Scientist: Which surface of this bacterial 8-oxo-dGTP diphosphatase does the antibody Fv cover? These are the sequences.

Target: MKHRAQAIVAVHLILRRDDDVLLGLRVNTGWSDGCWHLPAGHLEAGESPLKALVRESAEELGLTVDPAHAELVHLLHYHEAPPRLNLFFQVRQWSGSPVNAEPNKCADLHWFSLRKLPTPLVGYAGAALARLREGTPYSEWAEAGSAAR

Starting design: VH: QVQLVESGGGVVRPGRSLRLSCAASGFTFSDSNMNWVRQAPGKGLEWVAYITPEPSVKYYRDSVKGRFTISRDDSKNTLYLQMNSLRTEDTAVYYCARRGGPTGGTPDIDYGLDVWGLGTTVTVSS VL: DIVMTQSPLSLSVTPGEPASISCRSSQSLLNDEGRNSLDWYLQKPGHSPQLLIYLASRRASGVPDRFSGSGSGTEYTLKISRVEAEDVGVYYCMQQLTTPPTFGQGTKLEIK

This is the structural model for those sequences.
Amino acid sequence: MKHRAQAIVAVHLILRRDDDVLLGLRVNTGWSDGCWHLPAGHLEAGESPLKALVRESAEELGLTVDPAHAELVHLLHYHEAPPRLNLFFQVRQWSGSPVNAEPNKCADLHWFSLRKLPTPLVGYAGAALARLREGTPYSEWAEAGSAAR
Amino acid sequence: QVQLVESGGGVVRPGRSLRLSCAASGFTFSDSNMNWVRQAPGKGLEWVAYITPEPSVKYYRDSVKGRFTISRDDSKNTLYLQMNSLRTEDTAVYYCARRGGPTGGTPDIDYGLDVWGLGTTVTVSS
Amino acid sequence: DIVMTQSPLSLSVTPGEPASISCRSSQSLLNDEGRNSLDWYLQKPGHSPQLLIYLASRRASGVPDRFSGSGSGTEYTLKISRVEAEDVGVYYCMQQLTTPPTFGQGTKLEIK
Repeated sequence: MKHRAQAIVAVHLILRRDDDVLLGLRVNTGWSDGCWHLPAGHLEAGESPLKALVRESAEELGLTVDPAHAELVHLLHYHEAPPRLNLFFQVRQWSGSPVNAEPNKCADLHWFSLRKLPTPLVGYAGAALARLREGTPYSEWAEAGSAAR
Repeated sequence: QVQLVESGGGVVRPGRSLRLSCAASGFTFSDSNMNWVRQAPGKGLEWVAYITPEPSVKYYRDSVKGRFTISRDDSKNTLYLQMNSLRTEDTAVYYCARRGGPTGGTPDIDYGLDVWGLGTTVTVSS
Repeated sequence: DIVMTQSPLSLSVTPGEPASISCRSSQSLLNDEGRNSLDWYLQKPGHSPQLLIYLASRRASGVPDRFSGSGSGTEYTLKISRVEAEDVGVYYCMQQLTTPPTFGQGTKLEIK
């Protein structure tokens, strides 16, 4: 019997307004708190990546995103056990205005230029945003000081 | 070398104020989440407050909220804790601690409180 | 607030033998990324605390491999495969899932 590789799949929203991207300041999440990050979430059971993106956009930001306007622009393989596949969707059109719908877990929402991203920024998210600017569709990431597998 | 050194402890009467300082070196202080943790004599560890990088968000344990103020001066690589209206139950060793990350400015996994100072003692007594 | 409960509160171990410390949380410590937000610290006598384990099972830099962490959800264990004299001190678990971060009561480890 062959072993099938398994990964945790997460979707990330690159909400665009001209040269800007919307980021949120993480708090009370137990992970990278105090860092800026993209709106993001995991797939639920039986959920496609586009359904997850639409759901997370509504839950975190109060937005309605048409899946037809979501462009997959990057896939980042995160070396961990289990590994993570991080999908990044760029969206330039949506309904509603972004609001912080999870104030317990997000201290601030702010638009930043892709050419002047804030510090501290979640490391793999920064790497993916750099790859977006380069037009690179795939990358791999390992936390600094960790061996890639 | 990554180092945190606390100062400003002392013996004071209830109702008085103290200001603790924590001098940081060997890492990019301006990118780091900084914490105060205290330990009463013979007791366990108790988290007090933390502050994020600019634009800073500050959090406090309920028992100190409104009396203590955490702040940072990134130009001096120094963390502060202003302690007003001190009570006897605030008596403790106060530790400065960094919430870690793998590199300055781009953490993506929390390493917990990976660097601690030696502590400074605050005694509040009548 | 998330309550962290350690057991035992004190333990006496013969050098070279294993030790095990439990930590229970009042609610799941699974974070938004599917990782368990639980640290272990050692405070040696007369010293400040030092990080041993983060994210339930990952050893901090410089921590010997005789230390291991395990568990998920609400139940966590720190194991020392062979206790050495330098392991004496008080061990704390800490959750960092929600504010306020909270510690267990501590477990004092002594050598017989």

Colleague: It covers the target loop from Val27 to Asp33, neighboring charged residues such as Glu80, Arg84 and Lys105, and stretches around Pro120 and Trp141. Numbering is sequential along each chain; binder residues carry VH or VL, and the rest are the target's. All structures and outcomes here are computed predictions, untested by experiment.

Scientist: The first round pairs VH Pro107Arg with VL Gln96Arg. What happens?

Colleague: VH Pro107, in CDR-H3, rests on Cys35 and shares a backbone hydrogen bond with Gly123; VL Gln96, in CDR-L3, grazes Gly30 and Asp33. Predicted affinity rises sharply, and this becomes the working design. VH Arg107 lies against Ala144, VL Arg96 keeps the same faint contacts, and VL Glu33 gains a salt bridge to Arg26. Positive charge may suit these acidic surroundings, but neither substitution can be credited alone.

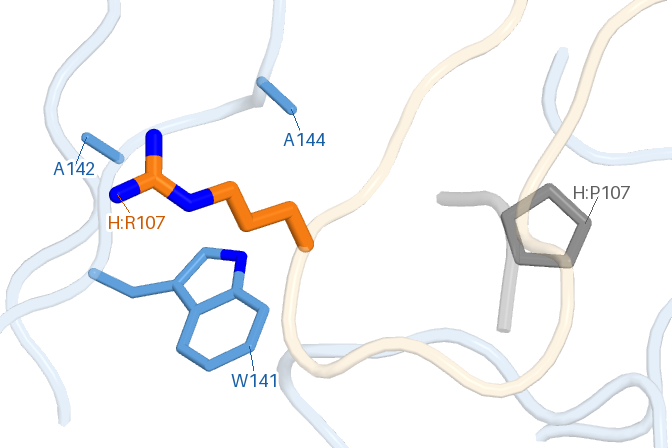
VH Pro107Arg, with the old binder overlaid on the new pose, shows the old side chain in gray, the new in orange, and target Trp141, Ala142 and Ala144 in blue. These views use one predicted model apiece and draw its polar contacts as dashes; the text follows the consensus of the predictions, so the two can differ.

Scientist: What about VL Asn31Leu, VL Arg58Ala and VL Thr99Tyr?

Colleague: VL Asn31 hydrogen-bonds to the Thr29 backbone, VL Arg58 forms salt bridges with Glu80 and Glu143, and VL Thr99 hydrogen-bonds to Asn28. The variant ranks far lower. Its placement is too uncertain to describe contacts, though removing polar partners from every VL CDR plausibly explains the drop.

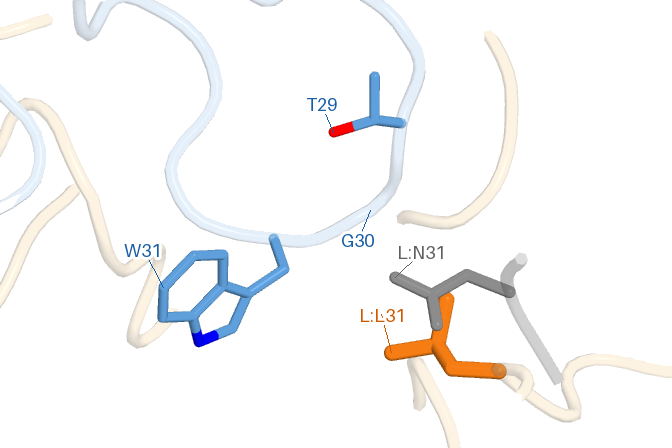
VL Asn31Leu is overlaid on the earlier pose beside target Thr29, Gly30 and Trp31.

Scientist: And VL Asn31Val alone?

Colleague: This replaces the CDR-L1 amide bonded to Thr29. Predicted affinity falls. Valine sits against Gly30, but its side chain cannot hydrogen-bond, which probably matters beside exposed backbone.

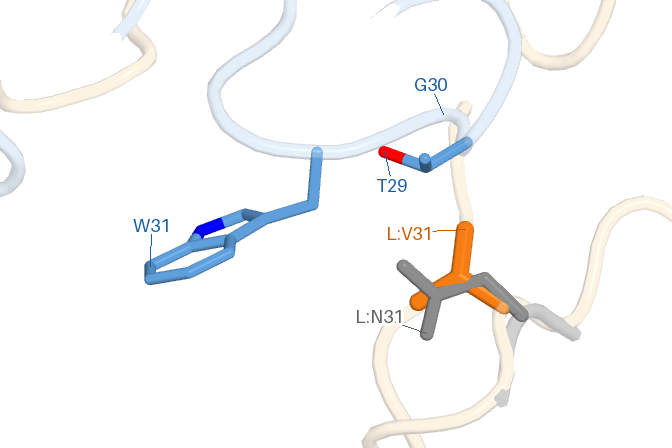
VL Asn31Val appears with target Thr29, Gly30 and Trp31.

Scientist: How does VH Asn33Leu fare?

Colleague: This CDR-H1 asparagine hydrogen-bonds to the backbone of target Asp33. The substitution is predicted to be beneficial and joins the working design. Leucine packs against Asp33, and VH Pro53 gains contact with Gly34, so close packing seems worth more here than the hydrogen bond.

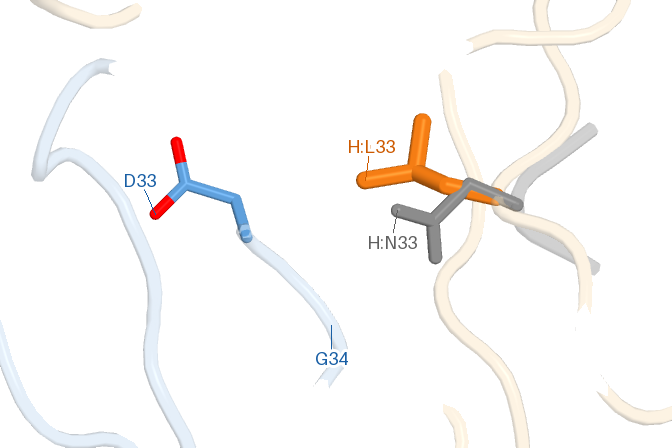
VH Asn33Leu is shown beside target Asp33 and Gly34.

Scientist: What comes of VH Pro55Gln, VH Thr106His and VL Leu97His?

Colleague: VH Pro55, in CDR-H2, rests on Leu25 and Trp36; VH Thr106 skims Gly123, and VL Leu97 skims Asn28 through Gly30. Together they are computed to be strongly unfavorable. VH Gln55 retains only Leu25, VH His106 meets Leu121, and VL His97 stays marginal, while VL Thr99 loses its backbone bond to Asn28. A polar side chain may fit the hydrophobic patch poorly, but the causes cannot be separated.

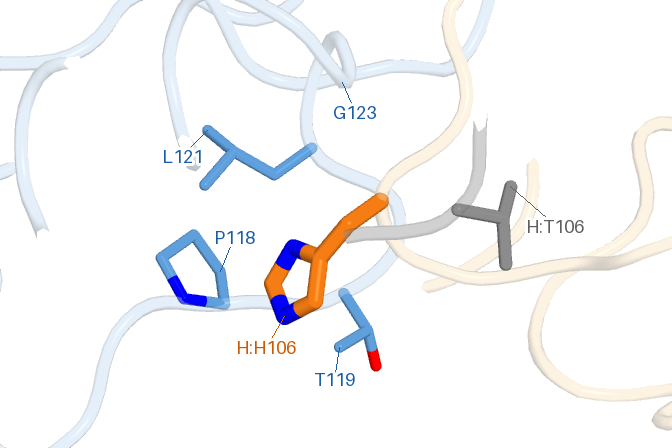
VH Thr106His appears with target Pro118, Thr119, Leu121 and Gly123.

Scientist: Suppose VH Arg107Pro restores the proline?

Colleague: In the working design, the arginine leans on Trp141, close to the like-charged Arg149. The reversal is predicted to be neutral, and arginine stays. Proline contacts Glu143 and Ala144 instead. Arginine thus looks dispensable here, which indirectly suggests that VL Arg96 contributes to the first round's gain.

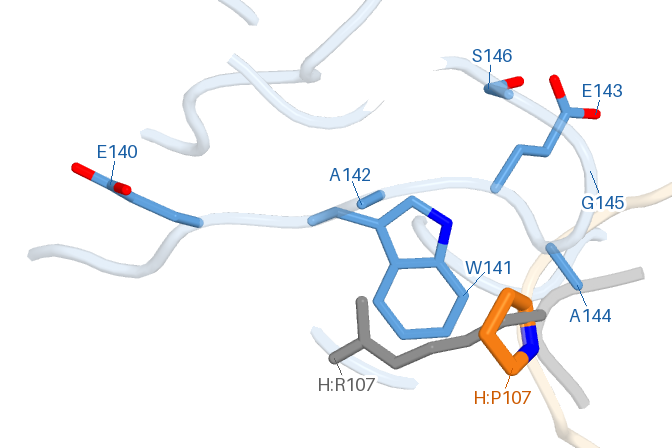
VH Arg107Pro is drawn against the target stretch from Glu140 to Ser146.

Scientist: And VH Arg107Pro combined with VH Arg99Ile?

Colleague: VH Arg99, in CDR-H3, forms a salt bridge with Asp33, while VH Arg107 touches Trp141. This pair ranks lower. Isoleucine finds no stable contact, and the proline's backbone bonds to Ser32. Since the proline alone is neutral, isoleucine is the likelier cause, perhaps because it gives up an interaction without compensation.

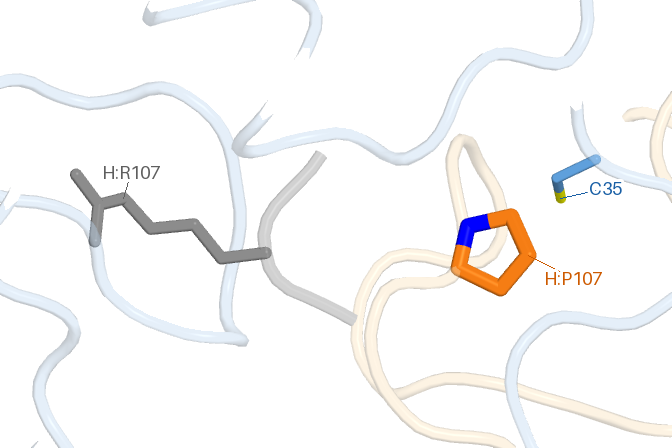
VH Arg107Pro appears near target Cys35, with the old binder overlaid on the new pose.

Scientist: What does VL Asn31Asp do?

Colleague: It swaps the amide bonded to Thr29 for a similarly sized carboxylate. Predicted affinity is lower. Aspartate only brushes Thr29 through Trp31. Like valine and leucine, it lacks a side-chain hydrogen-bond donor, which this position appears to need.

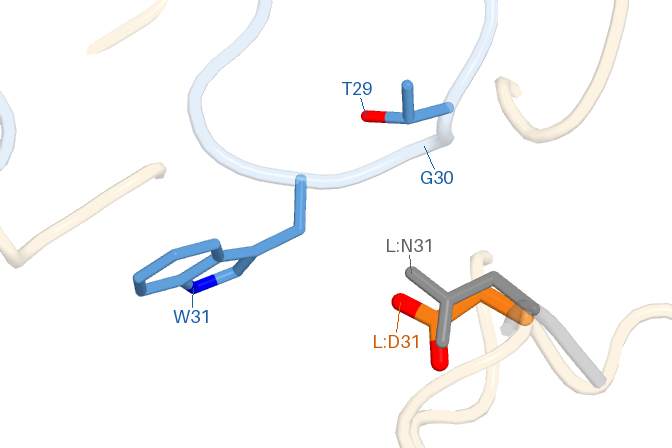
VL Asn31Asp is shown with target Thr29, Gly30 and Trp31.

Scientist: How about VH Arg99Leu, VH Tyr111Arg and VL Pro101Tyr?

Colleague: VH Arg99 pairs with Asp33, VH Tyr111 just reaches Ala144, and VL Pro101 has no consistent target contact. Predicted affinity rises, and all three enter the working design. VH Leu99 and VL Tyr101 only graze Asp33, and VH Arg111 has no steady partner, so their contacts don't explain the gain. New packing of VH Asp31 on Thr119, VH Val57 on Ala107 and VH Pro102 on Cys35 suggests the loops settle differently. The Asp33 salt bridge is apparently not essential.

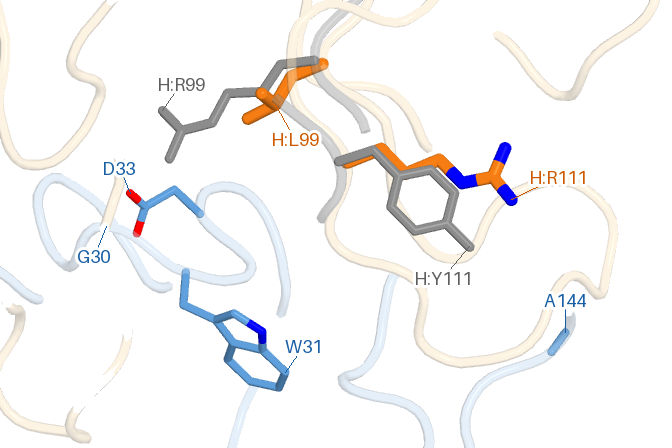
VH Arg99Leu and VH Tyr111Arg appear with target Gly30, Trp31, Asp33 and Ala144.

Scientist: What follows from VH Pro55Asn, VH Tyr59Met and VH Asp110Phe?

Colleague: VH Pro55 touches Leu25, VH Tyr59 covers Val27, and VH Asp110 lies against Trp31 while bonding to the Ser32 backbone. Predicted affinity falls steeply. VH Asn55 leaves Leu25, VH Met59 keeps Val27, and VH Phe110 spreads over Trp31, Ser32 and Cys35 without the hydrogen bond. The added bulk may not repay that bond and the lost proline contact.

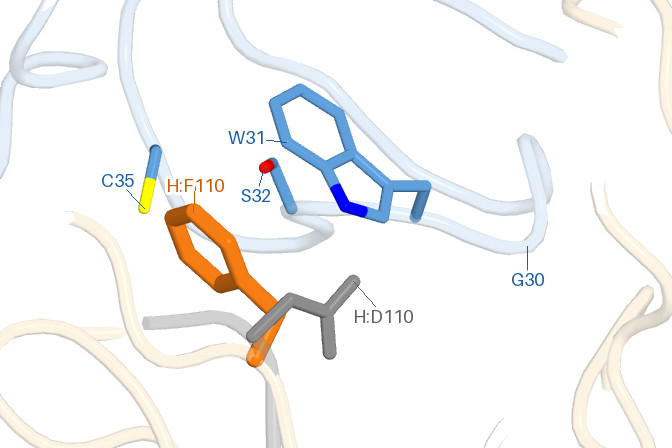
VH Asp110Phe is drawn with target Gly30, Trp31, Ser32 and Cys35.

Scientist: And a round with VH Leu99Val, VH Asp110Ser and VL Glu33Met?

Colleague: VH Leu99 skims Asp33, and VH Asp110 holds Trp31 and Ser32. VL Glu33 pairs with Arg26, touches His42 and bonds through its backbone to Arg84. The combination is predicted to be deleterious. VH Val99 has no lasting contact, and VH Ser110 scarcely reaches its neighbors. VL Met33 keeps the backbone bond and packs against Trp31, Tyr78 and Arg84. Losing the Arg26 salt bridge or the Ser32 bond could be responsible.

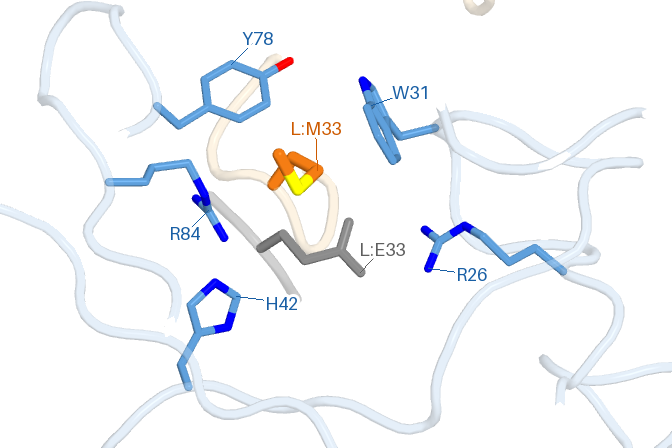
VL Glu33Met appears among target Arg26, Trp31, His42, Tyr78 and Arg84.

Scientist: What about VH Tyr59Gln with VL Leu97His?

Colleague: The tyrosine covers Val27, and the leucine now shares a backbone hydrogen bond with Gly30. The pair is computed to be unfavorable. Glutamine loses Val27, and histidine only brushes Asn28 through Gly30. Either the missing hydrophobic contact or a shifted CDR-L3 backbone might account for it.

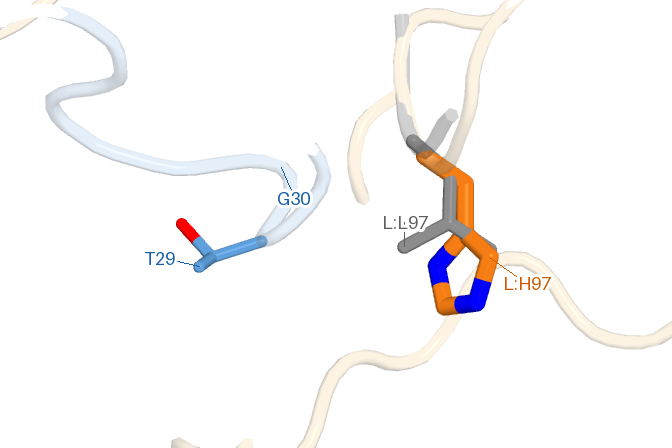
VL Leu97His is shown beside target Thr29 and Gly30.

Scientist: How does VH Asp31Gln compare?

Colleague: This CDR-H1 aspartate hydrogen-bonds to Thr119 and rests against it and Pro120. Predicted affinity is essentially unchanged, so aspartate stays. Glutamine preserves the packing without the bond, suggesting that the bond adds little.

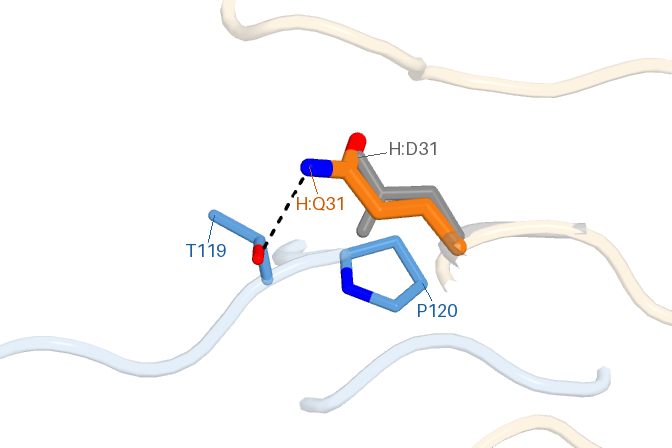
VH Asp31Gln appears with target Thr119 and Pro120.

Scientist: And VH Leu33Gly?

Colleague: That removes the side chain lying against target Asp33. The variant ranks lower. Glycine makes no steady contact, consistent with leucine's packing being useful, though added backbone flexibility could also matter.

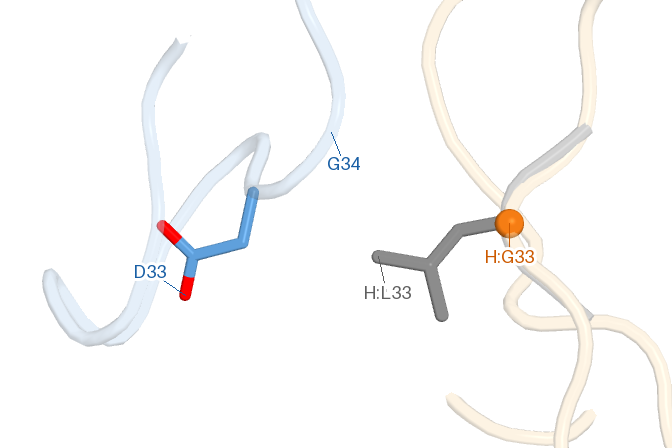
VH Leu33Gly is drawn beside target Asp33 and Gly34.

Scientist: Which design ranks highest overall?

Colleague: The one carrying VH Asn33Leu, Arg99Leu, Pro107Arg and Tyr111Arg, with VL Gln96Arg and Pro101Tyr. Its predicted affinity is far higher than the starting design's, and its interface is modelled with confidence.

Its sequence is: VH: QVQLVESGGGVVRPGRSLRLSCAASGFTFSDSLMNWVRQAPGKGLEWVAYITPEPSVKYYRDSVKGRFTISRDDSKNTLYLQMNSLRTEDTAVYYCARLGGPTGGTRDIDRGLDVWGLGTTVTVSS VL: DIVMTQSPLSLSVTPGEPASISCRSSQSLLNDEGRNSLDWYLQKPGHSPQLLIYLASRRASGVPDRFSGSGSGTEYTLKISRVEAEDVGVYYCMQRLTTPYTFGQGTKLEIK

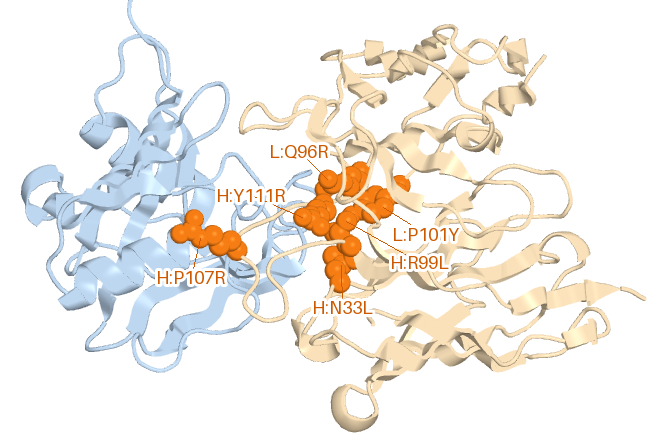
The whole complex shows the target in pale blue and the binder in pale orange, with side chains that differ from the start as orange spheres.

Scientist: So what does this target want from a binder?

Colleague: The predictions most clearly favor a hydrogen-bond donor such as asparagine at VL 31, facing the Thr29 backbone, and a hydrophobic side chain such as leucine at VH 33, against target Asp33.

Less directly, grouped substitutions favor keeping VH Pro55 and VH Tyr59 on the hydrophobic Leu25 and Val27, along with the hydrogen bonds from VL Thr99 to Asn28, VL Leu97 to Gly30 and VH Asp110 to Ser32. They also support complementary charges, with VL Glu33 facing Arg26 and VL Arg58 facing Glu80 and Glu143. VL Arg96 looks worth retaining, as do VH Leu99, VH Arg111 and VL Tyr101 as a set, while VH 107 tolerates proline and VH 31 glutamine.

The predictions argue against valine or aspartate at VL 31, glycine at VH 33, and giving up several polar interactions at once for extra hydrophobic contact.